# Reading a nanobody interface, mutant by mutant

The target is a three-helix bundle dimerization domain-containing protein from Microbacterium, and the sequence used here may be just one domain of it. The site is a helical surface that mixes hydrophobic side chains with polar and charged ones. The binder is a 125-residue nanobody (VHH).

Target sequence: MSATNPHDEYEALLYATERLLRRFPDVAEEAILQLIAGEVATFDHAKFRDYVPVLVEGRVRRQLQRTARGTAADTLLAS

Starting nanobody: QVQLQESGGGLVQAGGSLRLSCAASGHLSGVITMGWFRQAPGKEREFVGAIRLALGRTSYADSVKDRFTISRDNAKNTVYLEMNNLKPEDTAVYYCAASTLVSSEPTSTSDYAYWGQGTQVTVSS

A model of the two together, with the target as the first chain:
Amino acid sequence: MSATNPHDEYEALLYATERLLRRFPDVAEEAILQLIAGEVATFDHAKFRDYVPVLVEGRVRRQLQRTARGTAADTLLAS
Amino acid sequence: QVQLQESGGGLVQAGGSLRLSCAASGHLSGVITMGWFRQAPGKEREFVGAIRLALGRTSYADSVKDRFTISRDNAKNTVYLEMNNLKPEDTAVYYCAASTLVSSEPTSTSDYAYWGQGTQVTVSS
Repeated sequence: MSATNPHDEYEALLYATERLLRRFPDVAEEAILQLIAGEVATFDHAKFRDYVPVLVEGRVRRQLQRTARGTAADTLLAS
Repeated sequence: QVQLQESGGGLVQAGGSLRLSCAASGHLSGVITMGWFRQAPGKEREFVGAIRLALGRTSYADSVKDRFTISRDNAKNTVYLEMNNLKPEDTAVYYCAASTLVSSEPTSTSDYAYWGQGTQVTVSS
């Protein structure tokens, strides 16, 4: 298995972006793109980058899911 | 840091078809949209169409809608402009451009940070 090069990482990030956009169609495209860019930036110091796209996708997905649940949870807690 | 290389231009008879390619290389991080523009002699560069690379969502100028199709091959970092039913009015230098803007559809030249050298398309009657 060859090491990930910058083109492979970029391609994987595009596919991860596509999956997130399709899964959260009610969230603005620009908001999802900004979250992805922010998470990618947190890996600037990563020495081994093979998993960056997977980790970015996972982190953004959890943030989006938590925001949806947070709205519901806030309603229950505030009662 | 982004290099864009157009190819596929040439001379074609009215009613004909032509496919342009734009290969992207260099530091592609942050490129979200690829666009096509054209410039006829004595005119300003005008928007032709664009593609959001992640979903492949396209938009087109009214003058080319239903005749032109933009597609992408993300594995090759290449975008295509398929031009059908060409008219003499389509004669221009066609430019590929790349944008890093996350907001709304970039239709202005100022929305695009990177540009190719252009390829000539000439449609004879």

All structures and binding outcomes here are computed estimates, and none has been measured. Residues are numbered sequentially along each chain, without an antibody numbering scheme. Every substitution is in the nanobody, and each mutant is made from and compared with the running best. At first that is the starting design, which cannot be placed reliably on the target.

## 1. S29→T and V31→Y

This mutant changes two CDR1 residues and ranks lower than the start. Threonine adds a methyl group and tyrosine a large ring, but neither design has a dependable binding pose, so contacts cannot explain the result.

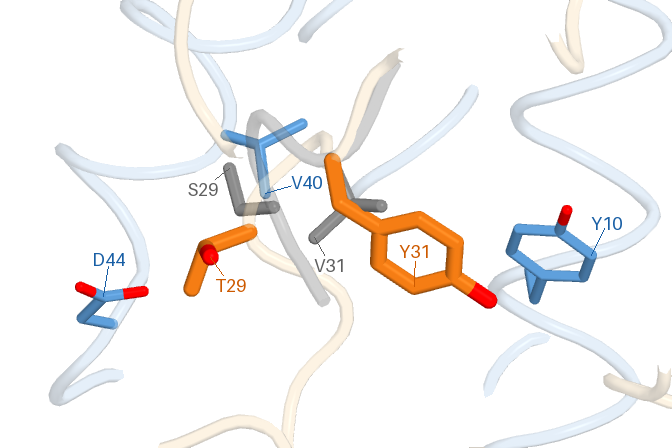
S29→T and V31→Y near target Y10, V40 and D44, with the old binder laid onto the new pose, old side chains gray, new ones orange and target residues blue. Each close-up shows one of several predicted models, with close polar atoms joined by dashes; a bond that most other predictions lack is treated as absent in the text.

## 2. G26→S, G30→P and A54→R

Replacing two CDR1 glycines and a CDR2 alanine is predicted to impair binding. Losing glycines restricts a loop's backbone, and arginine adds bulk and charge. The pose is still uncertain, so the cause remains open and the start stays the running best.

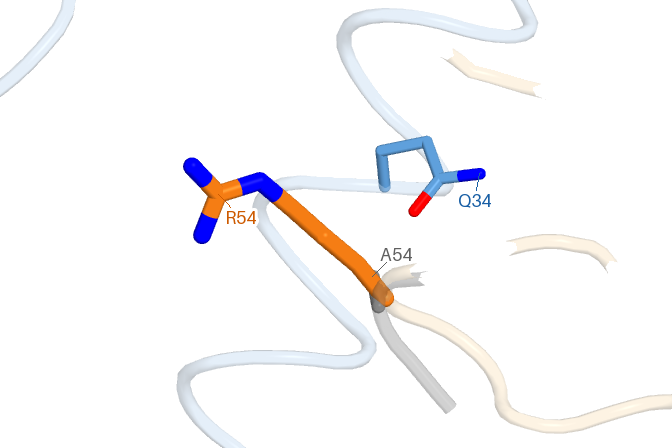
A54→R near target Q34, with the old binder laid onto the new pose.

## 3. I32→F and V102→T

With one substitution in CDR1 and one in CDR3, this mutant is expected to be a stronger binder. A credible pose appears, in which F32 lies against target L33 and I36, and T102 against target L33 and Q34.

A phenyl ring plausibly suits that hydrophobic patch, while threonine, partly polar, suits a spot between leucine and glutamine. Their separate contributions are unknown, and both enter the running best.

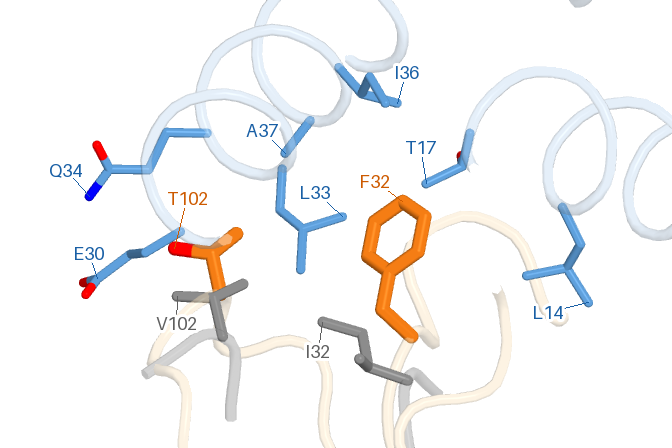
I32→F and V102→T among target L14, T17, E30, L33, Q34, I36 and A37.

## 4. R52→N and S103→H

These CDR2 and CDR3 substitutions are predicted to be harmful together. R52 forms a salt bridge with target E29, which neutral asparagine reduces to a hydrogen bond. Histidine, like serine, only grazes target E30, and framework N77 loses contact with target Y10. The lost charge pair is a likely cause, though it is not tested alone.

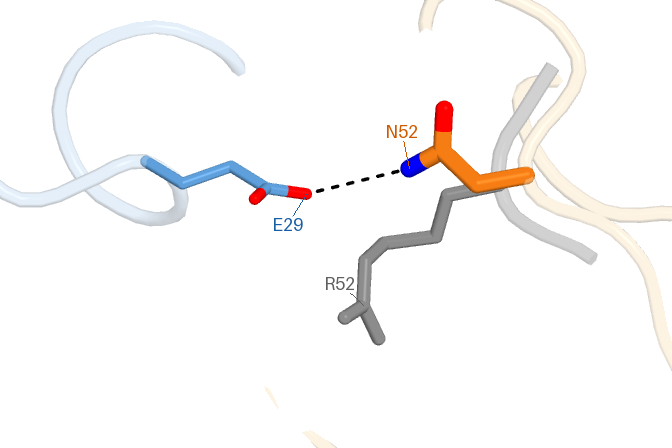
R52→N beside target E29.

## 5. V31→P

Proline at this CDR1 position ranks far lower. V31 makes a backbone hydrogen bond to target Y10, whereas the mutant has no reliable pose. Proline lacks an amide hydrogen and restricts backbone angles, and either property could disrupt that bond.

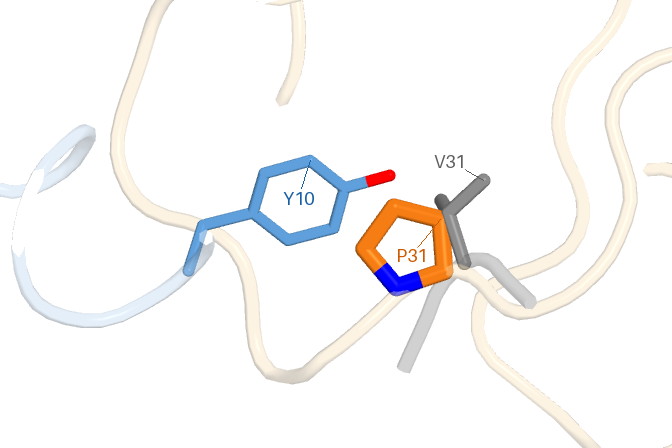
V31→P beside target Y10.

## 6. S29→I, S104→R and E105→P

One CDR1 and two CDR3 substitutions are predicted to improve binding greatly. S29 only brushes target E9, Y10, L13 and V40, while I29 nestles against them, probably filling a largely hydrophobic space.

Binder positions 104 and 105 go from no persistent contact to a light touch on target E30, and R52 gains a salt bridge to that glutamate. Removing a negative charge and adding a positive one may suit this acidic area. No substitution can take sole credit, and all three are carried forward.

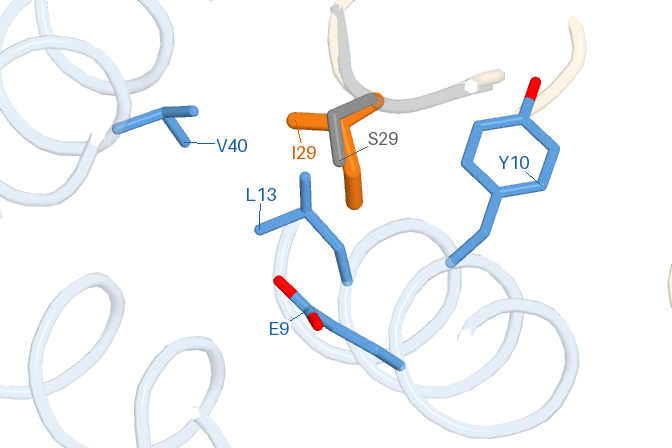
S29→I with target E9, Y10, L13 and V40.

## 7. L53→Y, S103→V and P105→I

A much weaker binder is expected from these changes to CDR2 and CDR3. In the running best, L53 rests on target L14, S103 skims target E30 and Q34, and P105 skims target E30. The mutant cannot be placed with confidence. Tyrosine may be too bulky, or the β-branched residues may reshape CDR3.

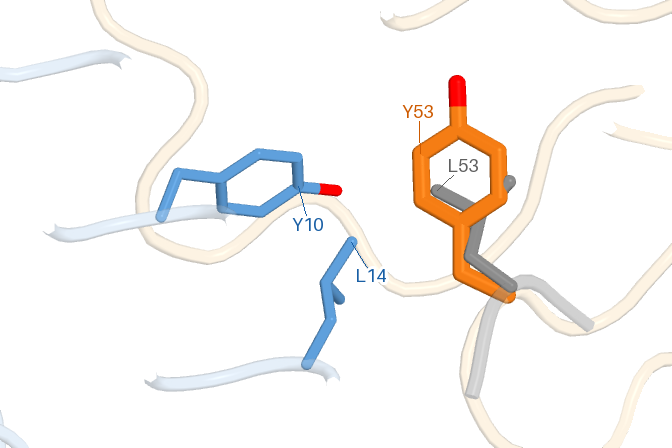
L53→Y near target Y10 and L14.

## 8. F32→R and L55→Y

This CDR1 and CDR2 mutant ranks far below the running best. F32 had covered target L33 and I36, and L55 had leaned on target L21 and R22, but now no dependable pose remains. A charge on the hydrophobic patch is probably costly, although the larger ring at binder position 55 could also contribute.

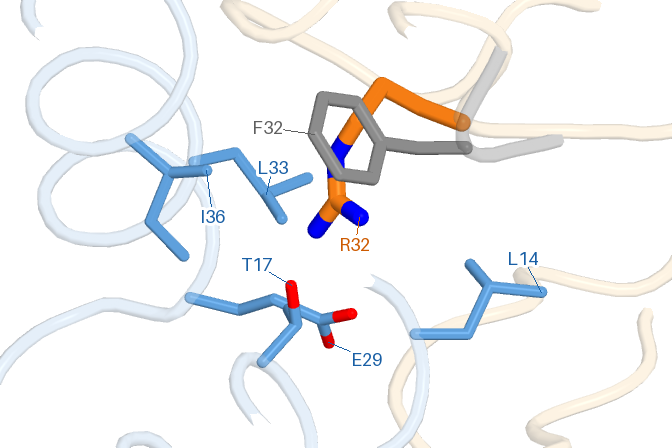
F32→R near target L14, T17, E29, L33 and I36, with the mutant laid onto the earlier design's pose.

## 9. R52→K, T102→V and R104→T

Together, these CDR2 and CDR3 substitutions are predicted to be very harmful. R52 bridges to target E29 and E30, whereas lysine makes only faint contact with E29. V102 keeps threonine's contacts with target L33 and Q34, and T104, like arginine, grazes target E30.

Elsewhere, F32 trades target I36 for L14 and T17, and A54 loses target E18. Lysine keeps the charge, so arginine's reach and broad guanidinium group may matter, but the other substitutions cloud that inference.

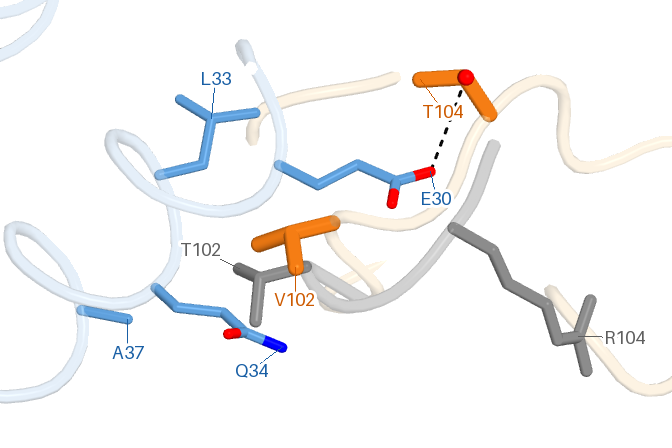
T102→V and R104→T near target E30, L33, Q34 and A37.

## 10. R57→Q

This single CDR2 substitution is predicted to impair binding. The salt bridge from R57 to target E29 fades to a marginal contact, and R52 loses its bridge to target E30. Glutamine is polar but neutral, which suggests that positive charge here helps hold CDR2 against the glutamates.

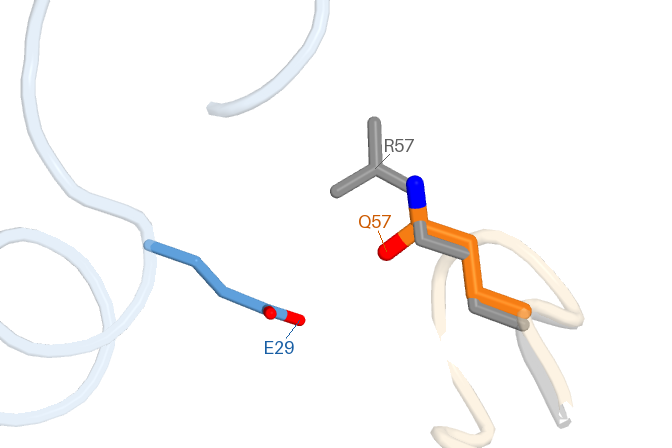
R57→Q beside target E29.

## 11. R52→M and L53→I

Changing these CDR2 neighbors ranks far lower. Methionine cannot form arginine's salt bridges and only brushes target E29 and L33, while isoleucine preserves the contact with target L14. F32 gains target A37, but A54, L55 and N77 lose target E18, R22 and Y10, respectively.

Every mutant that replaces R52 ranks lower, which points to the arginine, though each carries other changes too.

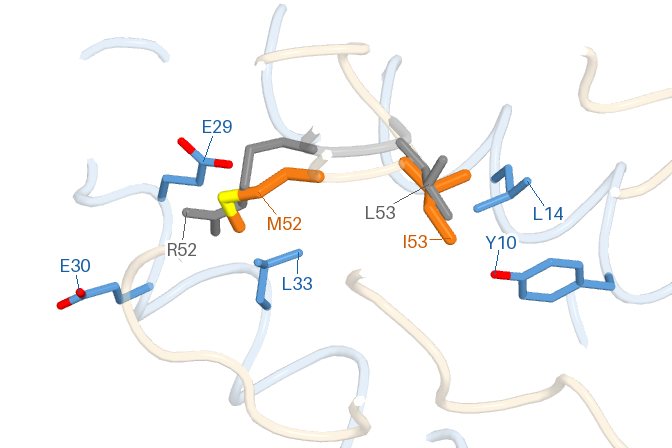
R52→M and L53→I among target Y10, L14, E29, E30 and L33.

## 12. T102→S

Removing one methyl group in CDR3 is predicted to impair binding severely. T102 contacts target L33 and Q34, but serine keeps only L33, and the bridge from R52 to target E30 disappears. Since valine retains both of threonine's contacts, a β-branched shape seems important for filling this space.

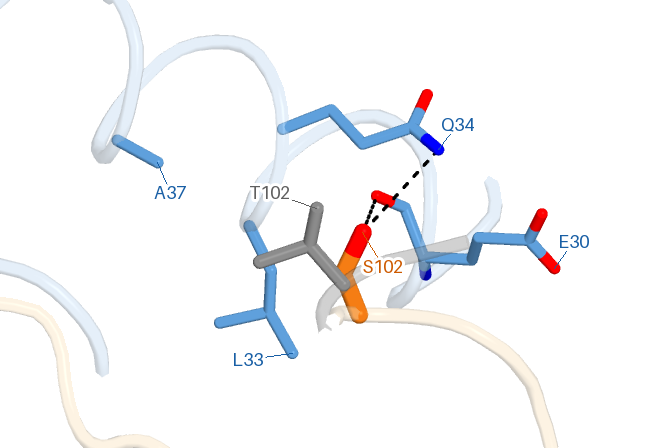
T102→S near target E30, L33, Q34 and A37.

## 13. F32→K

Lysine at this CDR1 position is expected to give a far weaker binder. The ring that covered target L33 and I36 is gone, and the pose becomes uncertain. This substitution stands alone and echoes the arginine in mutant 8, supporting the idea that the patch needs a hydrophobic partner.

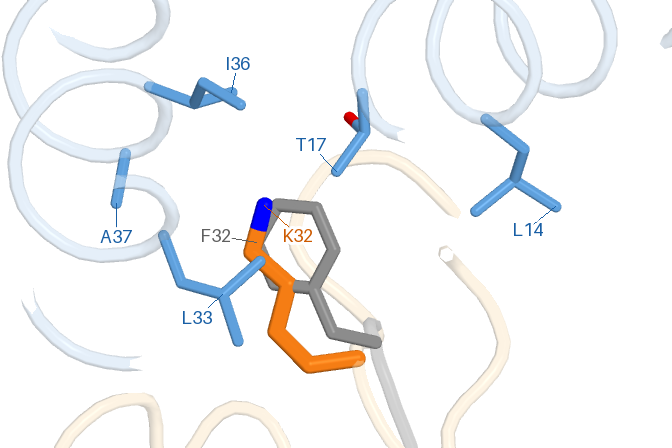
F32→K near target L14, T17, L33, I36 and A37, with the mutant laid onto the earlier design's pose.

## 14. V31→I

This CDR1 substitution is predicted to be harmless, ranking about level with the running best. Isoleucine keeps the backbone hydrogen bond to target Y10, and F32 adds contact with target T17. A main-chain interaction would explain why a similar side chain is tolerated while proline is not. The running best keeps valine.

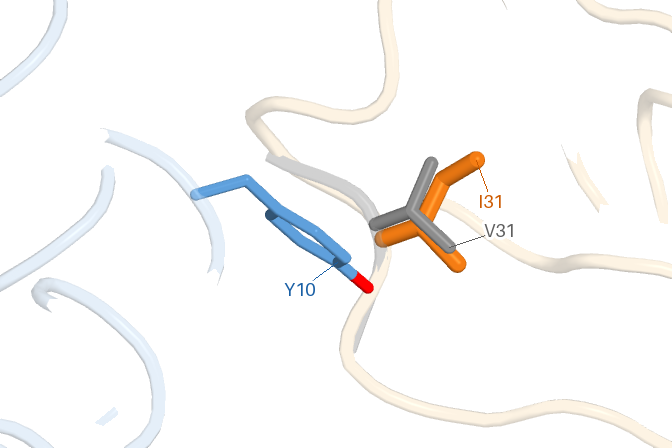
V31→I beside target Y10.

## 15. T107→V

Swapping a hydroxyl for a methyl group in CDR3 is predicted to be helpful. Neither residue makes lasting contact with the target, so the contacts offer no explanation, though an effect on loop shape is possible. V107 joins the running best.

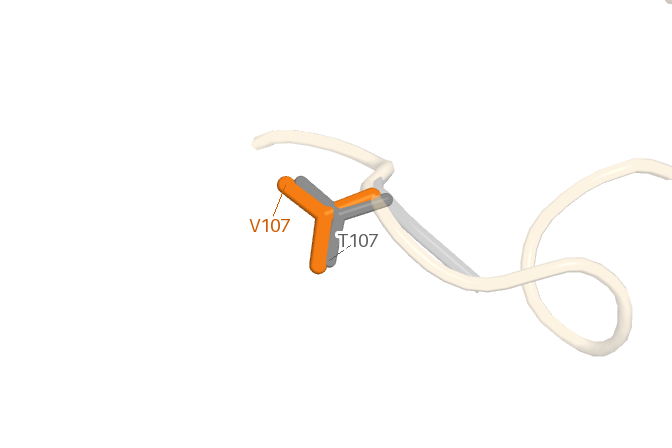
T107→V, with no target residue close enough to be drawn.

## 16. L28→P and S103→R

This CDR1 and CDR3 pair ranks far lower. Beforehand, L28 rests against target Y10, and S103 lightly touches target E30 and Q34. Afterward, the nanobody has no reliable placement. Proline may distort CDR1, or arginine may crowd the CDR3 contact despite the nearby glutamate, and the two effects cannot be separated.

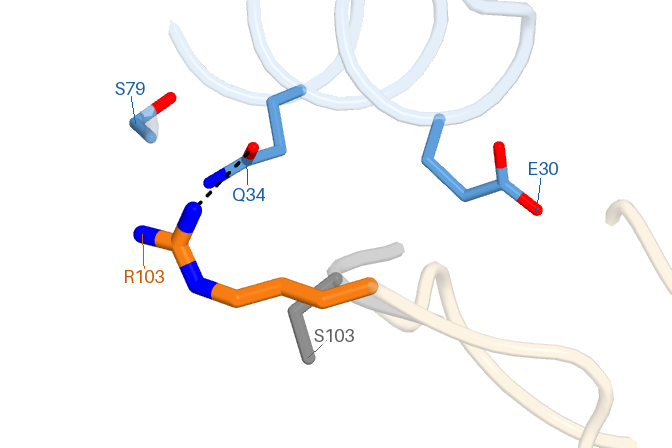
S103→R near target E30, Q34 and S79.

## The best design

Mutant 15 is the overall best, carrying S29→I, I32→F, V102→T, S104→R, E105→P and T107→V. It ranks far above the start, and its interface is predicted with confidence.

Final nanobody: QVQLQESGGGLVQAGGSLRLSCAASGHLIGVFTMGWFRQAPGKEREFVGAIRLALGRTSYADSVKDRFTISRDNAKNTVYLEMNNLKPEDTAVYYCAASTLTSRPPVSTSDYAYWGQGTQVTVSS

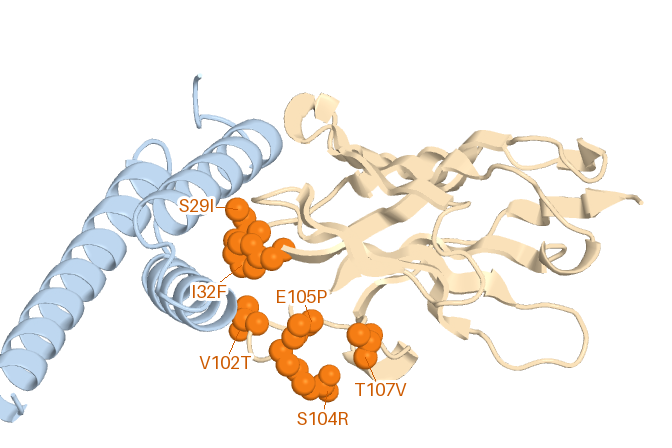
The whole final complex, with the target pale blue, the binder pale orange and side chains that differ from the start as orange spheres.

## What this target wants from a binder

The predictions favor hydrophobic CDR1 side chains against the helices: L28 on target Y10, I29 among target E9, Y10, L13 and V40, and F32 across target L14, T17, L33 and I36. Binder position 31 takes valine or isoleucine, preserving the backbone hydrogen bond to target Y10.

In CDR2, they favor arginines at positions 52 and 57, near target E29 and E30, although only the bridge from R52 to E30 persists in the final model. Between the arginines, L53 meets target L14, A54 meets target T17 and E18, and L55 meets target L21 and R22.

In CDR3, threonine is favored at position 102, against target L33 and Q34, with P105 against target E30 and V107 helping for unexplained reasons. The framework also takes part: N74 contacts target L14, A75 and N77 hydrogen-bond to target H7, and N77 rests on target Y10.

The clearest things to avoid, judging from single substitutions, are proline at binder position 31, positive charge at 32, loss of charge at 57 and a smaller side chain at 102. Replacing R52, putting tyrosine at 53 or 55, proline at 28 or a larger residue at 103 is also disfavored, but only on evidence from combined changes.